# Nanobody variants against a Hyphomicrobiales nucleotidyl transferase domain protein

The target is a polymerase nucleotidyl transferase domain-containing protein from Hyphomicrobiales.

Target sequence: MNVRPNHGVFAHENAALDAVVARLRDALDPREIWLFGSRARGESRADSDFDLLVVAKRGGVFGSDDYEMVDAPLNGSGVGCDIVPCSAEDFEDGAALPTSFVSRILREGRKLYDAGSP

Starting nanobody, numbered sequentially along the chain: EVQLVESGGGLVQPGGSLRLSCAASGFTFPPFTMGWFRQAPGQEREFVALIMIKYGFKDYSDSARGRFTISRDNAKNTVYLQMNSLKPEDTGVYFCAASSRLDHPNPREYDYWGQGTQVTVSS

Computed backbone of the complex, before any changes:
Amino acid sequence: MNVRPNHGVFAHENAALDAVVARLRDALDPREIWLFGSRARGESRADSDFDLLVVAKRGGVFGSDDYEMVDAPLNGSGVGCDIVPCSAEDFEDGAALPTSFVSRILREGRKLYDAGSP
Amino acid sequence: EVQLVESGGGLVQPGGSLRLSCAASGFTFPPFTMGWFRQAPGQEREFVALIMIKYGFKDYSDSARGRFTISRDNAKNTVYLQMNSLKPEDTGVYFCAASSRLDHPNPREYDYWGQGTQVTVSS
Repeated sequence: MNVRPNHGVFAHENAALDAVVARLRDALDPREIWLFGSRARGESRADSDFDLLVVAKRGGVFGSDDYEMVDAPLNGSGVGCDIVPCSAEDFEDGAALPTSFVSRILREGRKLYDAGSP
Repeated sequence: EVQLVESGGGLVQPGGSLRLSCAASGFTFPPFTMGWFRQAPGQEREFVALIMIKYGFKDYSDSARGRFTISRDNAKNTVYLQMNSLKPEDTGVYFCAASSRLDHPNPREYDYWGQGTQVTVSS
């Protein structure tokens, strides 16, 4: 199978993921960033997108509907990412519901960044 | 203008099957979550199933789980509800709904609603 690895302008996949996390952290000041989807389950191919949940701090700069704002830090990276913004409130509400999308991420995902709170 | 149009309802005997369709149009961007709700006369709308369009994540009410399957057509803005092993208590008007937010079984989280399609399960 002849596929193009999803690391954009970066040398390797791990370097690409680290750079993406740093851009999101620096631009958005999030509470947490979680990897989910096929890469978190170990089912990905080299060209698979990174599926990321970006959780806002309470009173932070973005909310659950701010898809353009959370995608903008990745302009020019060439790394295929699907970013889901999530307010602190929606994250906490979802975590309380065992069958929610957030709860699935908490069980199957991998935390990539934590600002050190709640 | 955003429109959600349900079809596929009807009269069916207990144990039968129906497939509901919801055609979505008028979105500048596709909705992130679409769901099915139902309403019996004199009752509030009850969550049945949802799908997050981009990610394919699905959730079901306890009464639907194992009998109903929500799905989408990747080539169209259409969501389906396959209803098997139907029971008289499944009778009601079935509504399609859409939201720009993460999955949520609460009808208050849905911004757009269809007109509904009647499902009647009776001998």

All structures and binding outcomes here are computed rather than measured.

## F57V

The binder's F57, in CDR2, rests against target S100, F101 and R104. When F57V is introduced into the starting design, predicted binding is weakened. The candidate has no reliably modelled position on the target. Valine is probably too short to cover the surface that the ring does.

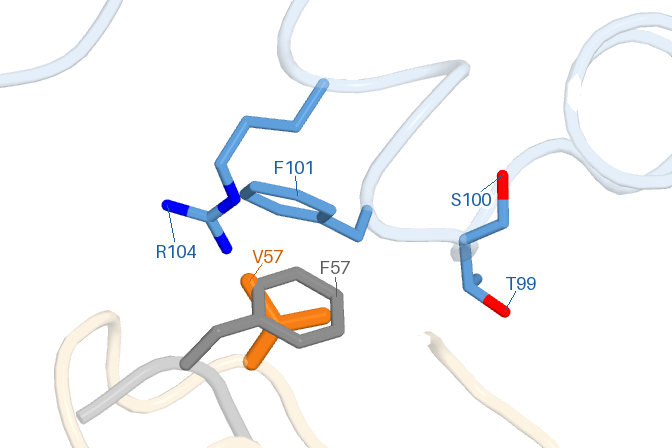
F57V near target T99, S100, F101 and R104, with the old side chain gray, the new one orange and the target's residues blue. Only one of the repeated predictions is pictured each time, with dashes for its possible hydrogen bonds; the discussion ignores those that don't recur across predictions.

## Y55F

Binder Y55, also in CDR2, touches target F36, V84 and F101. Put simply, Y55F is predicted to make the binder stick more tightly, and this becomes the working design. F55 keeps those partners and adds target D51 and D82. Elsewhere, binder H104 reaches target L97, while binder L102 leaves target V84. Dropping the hydroxyl may let the ring settle differently in this particular design.

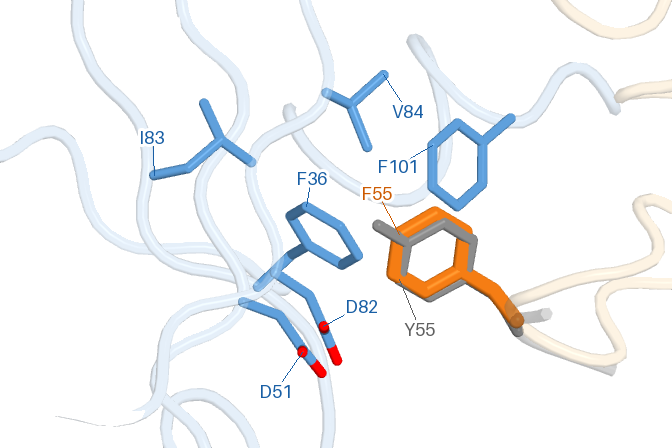
Y55F with target F36, D51, D82, V84 and F101.

## M52L and F57I

In CDR2, binder M52 lies against target F101, which binder F57 also touches along with target S100 and R104. Set against the working design, the M52L/F57I candidate is a far weaker predicted binder. Its placement is too uncertain to assign contacts. Losing the ring at 57 is a plausible cause, given F57V, but this candidate does not separate the two mutations.

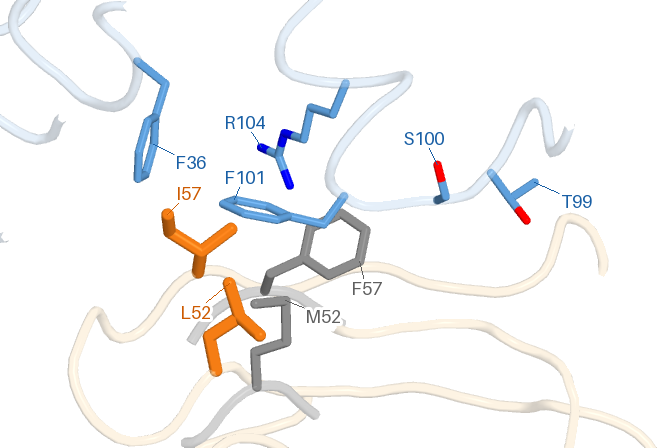
M52L and F57I with target F36, S100, F101 and R104.

## F57Y

F57Y adds a hydroxyl to the binder ring that covers target S100, F101 and R104. Its effect is to lower predicted affinity. Y57 still meets target F101 and R104 and hydrogen-bonds to the backbone of target T99, but it loses target S100. The new bond may not repay the cost of shifting the ring or stripping water from the hydroxyl.

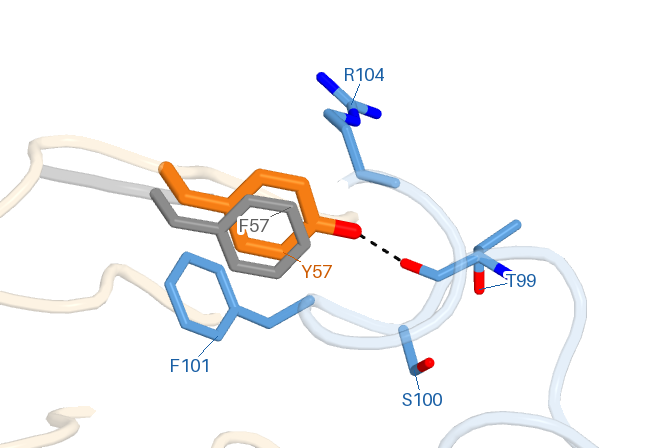
F57Y beside target T99, S100, F101 and R104.

## P105L

Binder P105, in CDR3, leans on target L97. With P105L in the working design, modelled binding is weakened. L105 finds no lasting partner, and binder H104 also loses target L97, although binder R101 gains a salt bridge to target D65. Leucine's shape may fit poorly at this point in the loop.

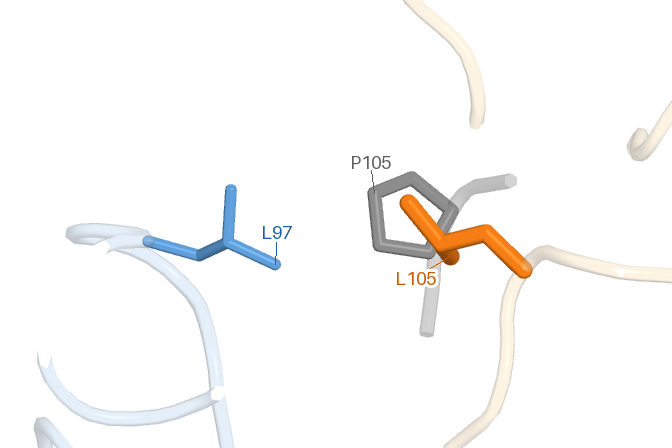
P105L beside target L97.

## M52L and D103V

Binder M52 touches target F101, while binder D103, in CDR3, sits against target S100 and F101 and hydrogen-bonds to the latter's backbone. Together, M52L and D103V are predicted to make the binder hold on more tightly, and both are carried forward.

L52 keeps target F101, whereas V103 has no persistent contact. Binder R101 now lies against target S64 and D65, and binder L102 trades target C86 for V84. A resettling of CDR3 may outweigh the lost hydrogen bond, but neither mutation can be credited alone.

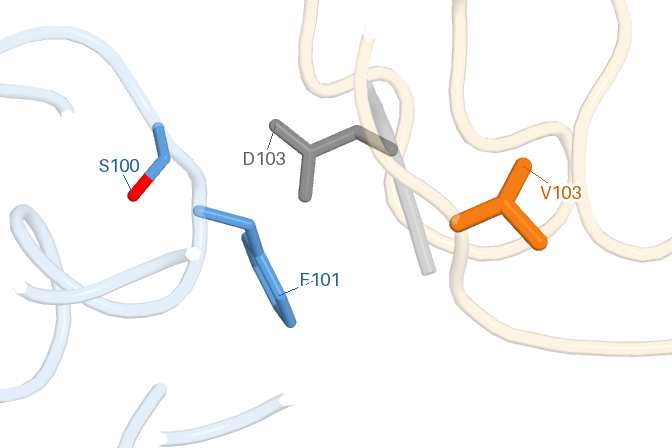
D103V with target S100 and F101.

## F57R

F57R puts a flexible, positive side chain where the binder's ring meets target S100, F101 and R104. Compared with the working design, this candidate is predicted to be a much weaker binder. No dependable bound arrangement emerges. Arginine gives up the aromatic face and may also be repelled by target R104.

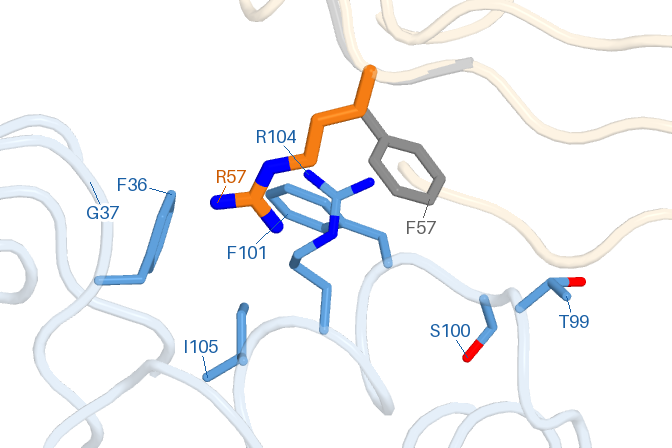
F57R laid onto the earlier design's pose, near target F36, T99, S100, F101 and R104.

## H104L

Binder H104, in CDR3, hydrogen-bonds to the backbone of target D90 and nestles against target G94 and L97. What H104L does is lower computed affinity. L104 only grazes target D93 and G94. Binder S100 also loses its backbone hydrogen bond to target Y67, and binder R101 leaves target S64. Leucine's side chain cannot hydrogen-bond, which probably loosens the loop.

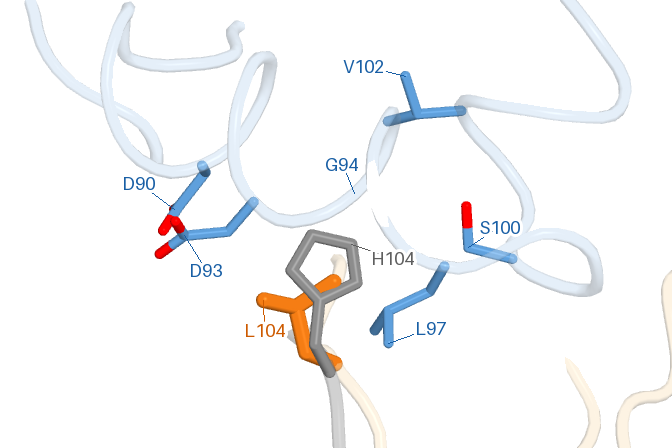
H104L with target D90, D93, G94 and L97.

## D59N and L102F

Binder D59, in CDR2, touches and hydrogen-bonds to target T99, and binder L102, in CDR3, contacts target V84 and F101. When D59N and L102F enter the working design, predicted binding is weakened.

N59 keeps the old contacts and adds a bond to the backbone of target T99, while F102 adds target C86. Binder R101 exchanges target S64 for Y67, binder F55 loses target F101, and binder S100 loses its bond to target Y67. The larger ring may crowd its neighbours, though either mutation could be responsible.

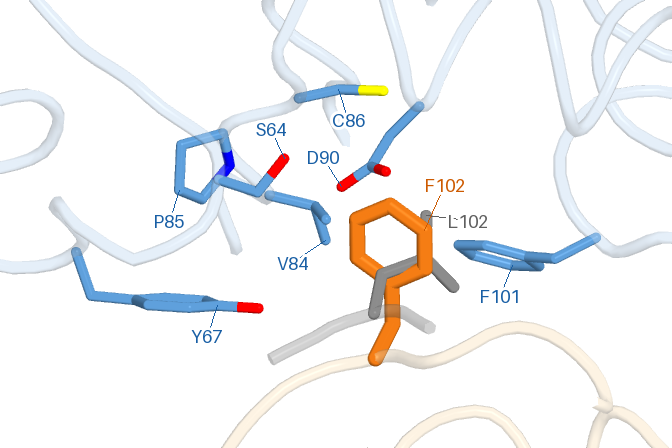
L102F with target S64, Y67, V84, C86 and F101.

## F55A and D59N

Binder F55 spans target F36, D51, D82, V84 and F101, and binder D59 bonds to target T99. In short, F55A with D59N is expected to make the binder stick far less tightly. The candidate cannot be placed with confidence. Alanine probably leaves a largely hydrophobic patch uncovered, although D59N may contribute.

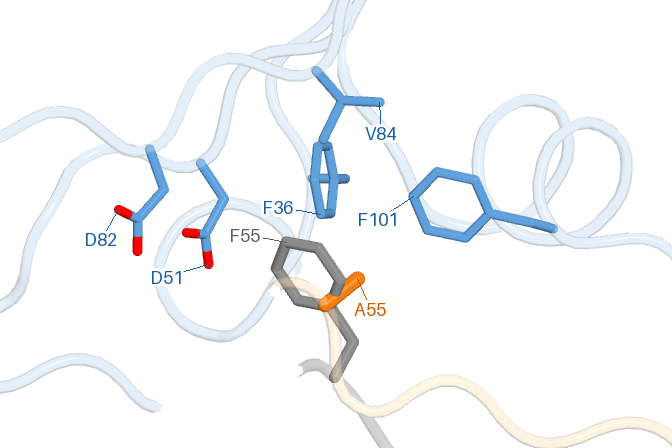
F55A with target F36, D51, D82, V84 and F101.

## E109R

Binder E109, in CDR3, lies close to target D90 and D93, which share its negative charge. The E109R candidate, set against the working design, is a stronger predicted binder and replaces it. R109 forms a salt bridge with target D90, and binder R101 gives up its own bridge to that residue. Binder H104 gains target V102, while binder K54 loses its close packing against target D82. Turning repulsion into attraction is the likely benefit.

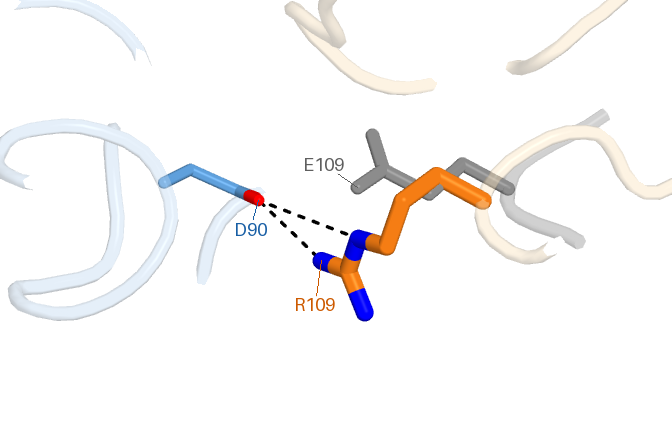
E109R beside target D90.

## F57D

F57D places a short acidic side chain where the binder's ring contacts target S100, F101 and R104. The effect is a large drop in predicted affinity. D57 touches target F101 and forms a salt bridge with target R104, while binder F55 gains target D82 and loses F101. A charge pair apparently cannot replace the broad nonpolar face of phenylalanine.

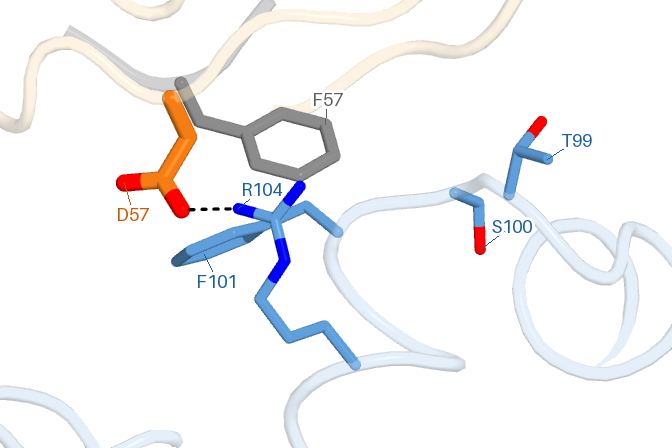
F57D with target T99, S100, F101 and R104.

## F55Y

Binder F55 now rests on target F36, V84 and F101. When F55Y restores the hydroxyl, predicted binding is essentially unchanged, and the working design keeps F55. Y55 touches the same residues. Phenylalanine's earlier advantage therefore seems to depend on the rest of the binder.

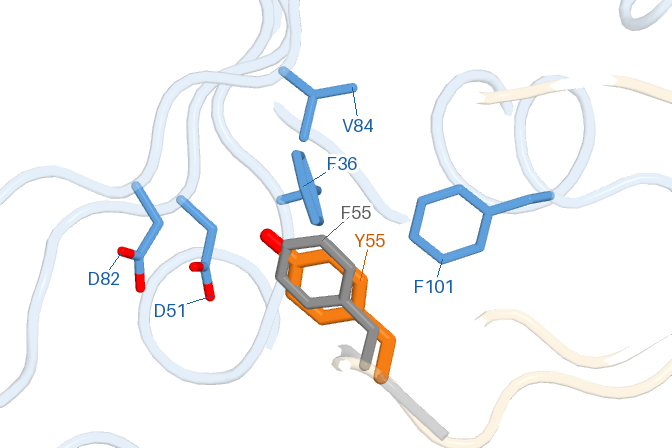
F55Y with target F36, D82, V84 and F101.

## P105I

Binder P105 still sits against target L97. Put simply, P105I is predicted to tighten the binder's hold, and it joins the working design. I105 keeps target L97, and binder K54 again fits closely against target D82. Isoleucine branches nearer the backbone than leucine and may, like proline, restrain the loop. The contacts do not settle this, and P105L belongs to an earlier background.

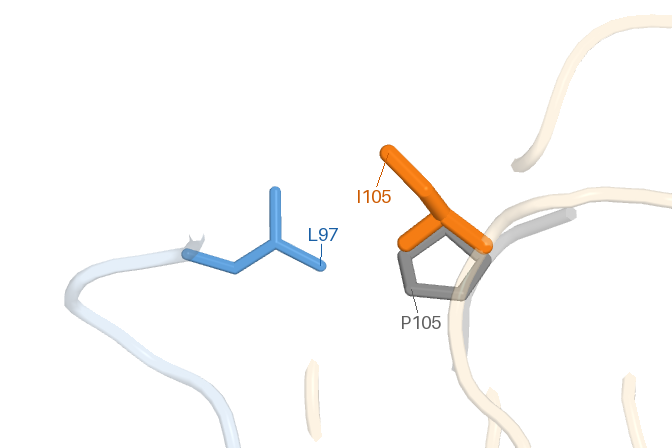
P105I beside target L97.

## H104Y

Binder H104 now hydrogen-bonds to the backbones of target D90 and G94 and touches target D93, G94, L97 and V102. Next to the working design, the H104Y candidate is modelled as a far weaker binder.

Y104 adds contact with target S100 but loses the bond to target G94. Binder L102 leaves target V84, and binder R109 gains a salt bridge to target D93. Tyrosine may be too large to reproduce histidine's bonding geometry, though the contacts hardly explain so steep a drop.

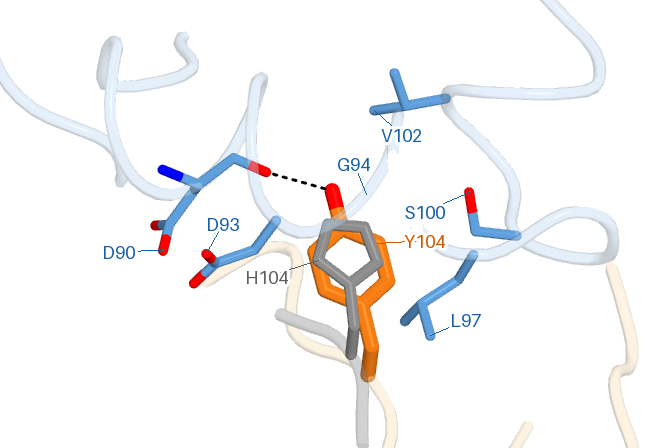
H104Y with target D90, D93, G94, L97, S100 and V102.

## F32I and D59S

Binder F32, in CDR1, lies against target Y67 and V84, and binder D59 bonds to target T99. Together, F32I and D59S sharply lower predicted affinity. The modelled complex is too uncertain to interpret. The lost ring, the shorter side chain at 59 or both could be the cause.

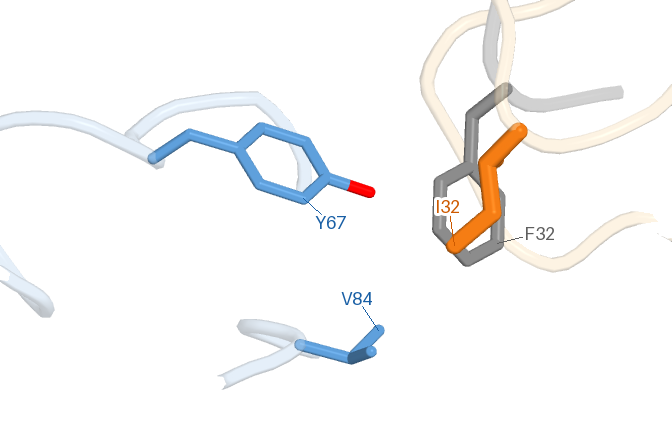
F32I with target Y67 and V84.

## The resulting design

The best design overall carries M52L, Y55F, D103V, P105I and E109R. It is predicted to bind far better than the starting nanobody, and its interface is modelled with confidence.

Final sequence: EVQLVESGGGLVQPGGSLRLSCAASGFTFPPFTMGWFRQAPGQEREFVALILIKFGFKDYSDSARGRFTISRDNAKNTVYLQMNSLKPEDTGVYFCAASSRLVHINPRRYDYWGQGTQVTVSS

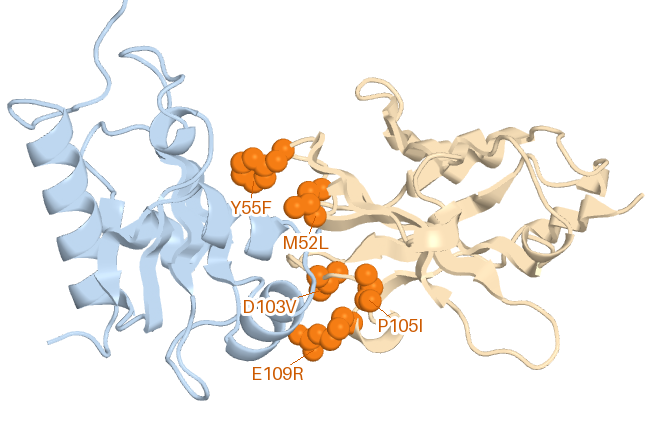
The whole final complex, with the target pale blue, the binder pale orange and the side chains that differ from the start as orange spheres.

## What this target wants from a binder

The predictions favor hydrophobic cover over target F36, Y67, V84 and F101, shared among binder F32, L52, F55, F57 and L102. At binder position 57 they prefer phenylalanine to every alternative tried, while position 55 accepts phenylalanine or tyrosine in the later background. Histidine suits position 104, where it bonds to the backbone of a target helix, and isoleucine suits 105, against target L97. Binder L52 and V103 are supported only as a pair.

Around this core, the predictions favor positive side chains facing acidic ones, with binder R109 meeting target E89 and D90, and the unvaried binder K54 meeting target D82. The best design also keeps hydrogen bonds from binder D59 to target T99 and from the backbone of binder S100 to target Y67.

They disfavor aliphatic, charged or hydroxyl-bearing replacements at binder 57, leucine or tyrosine at 104, leucine at 105 and a negative charge at 109. F32I, F55A, L102F and the mutations at 59 appear only in pairs with weaker predicted binding, so their individual costs are unknown.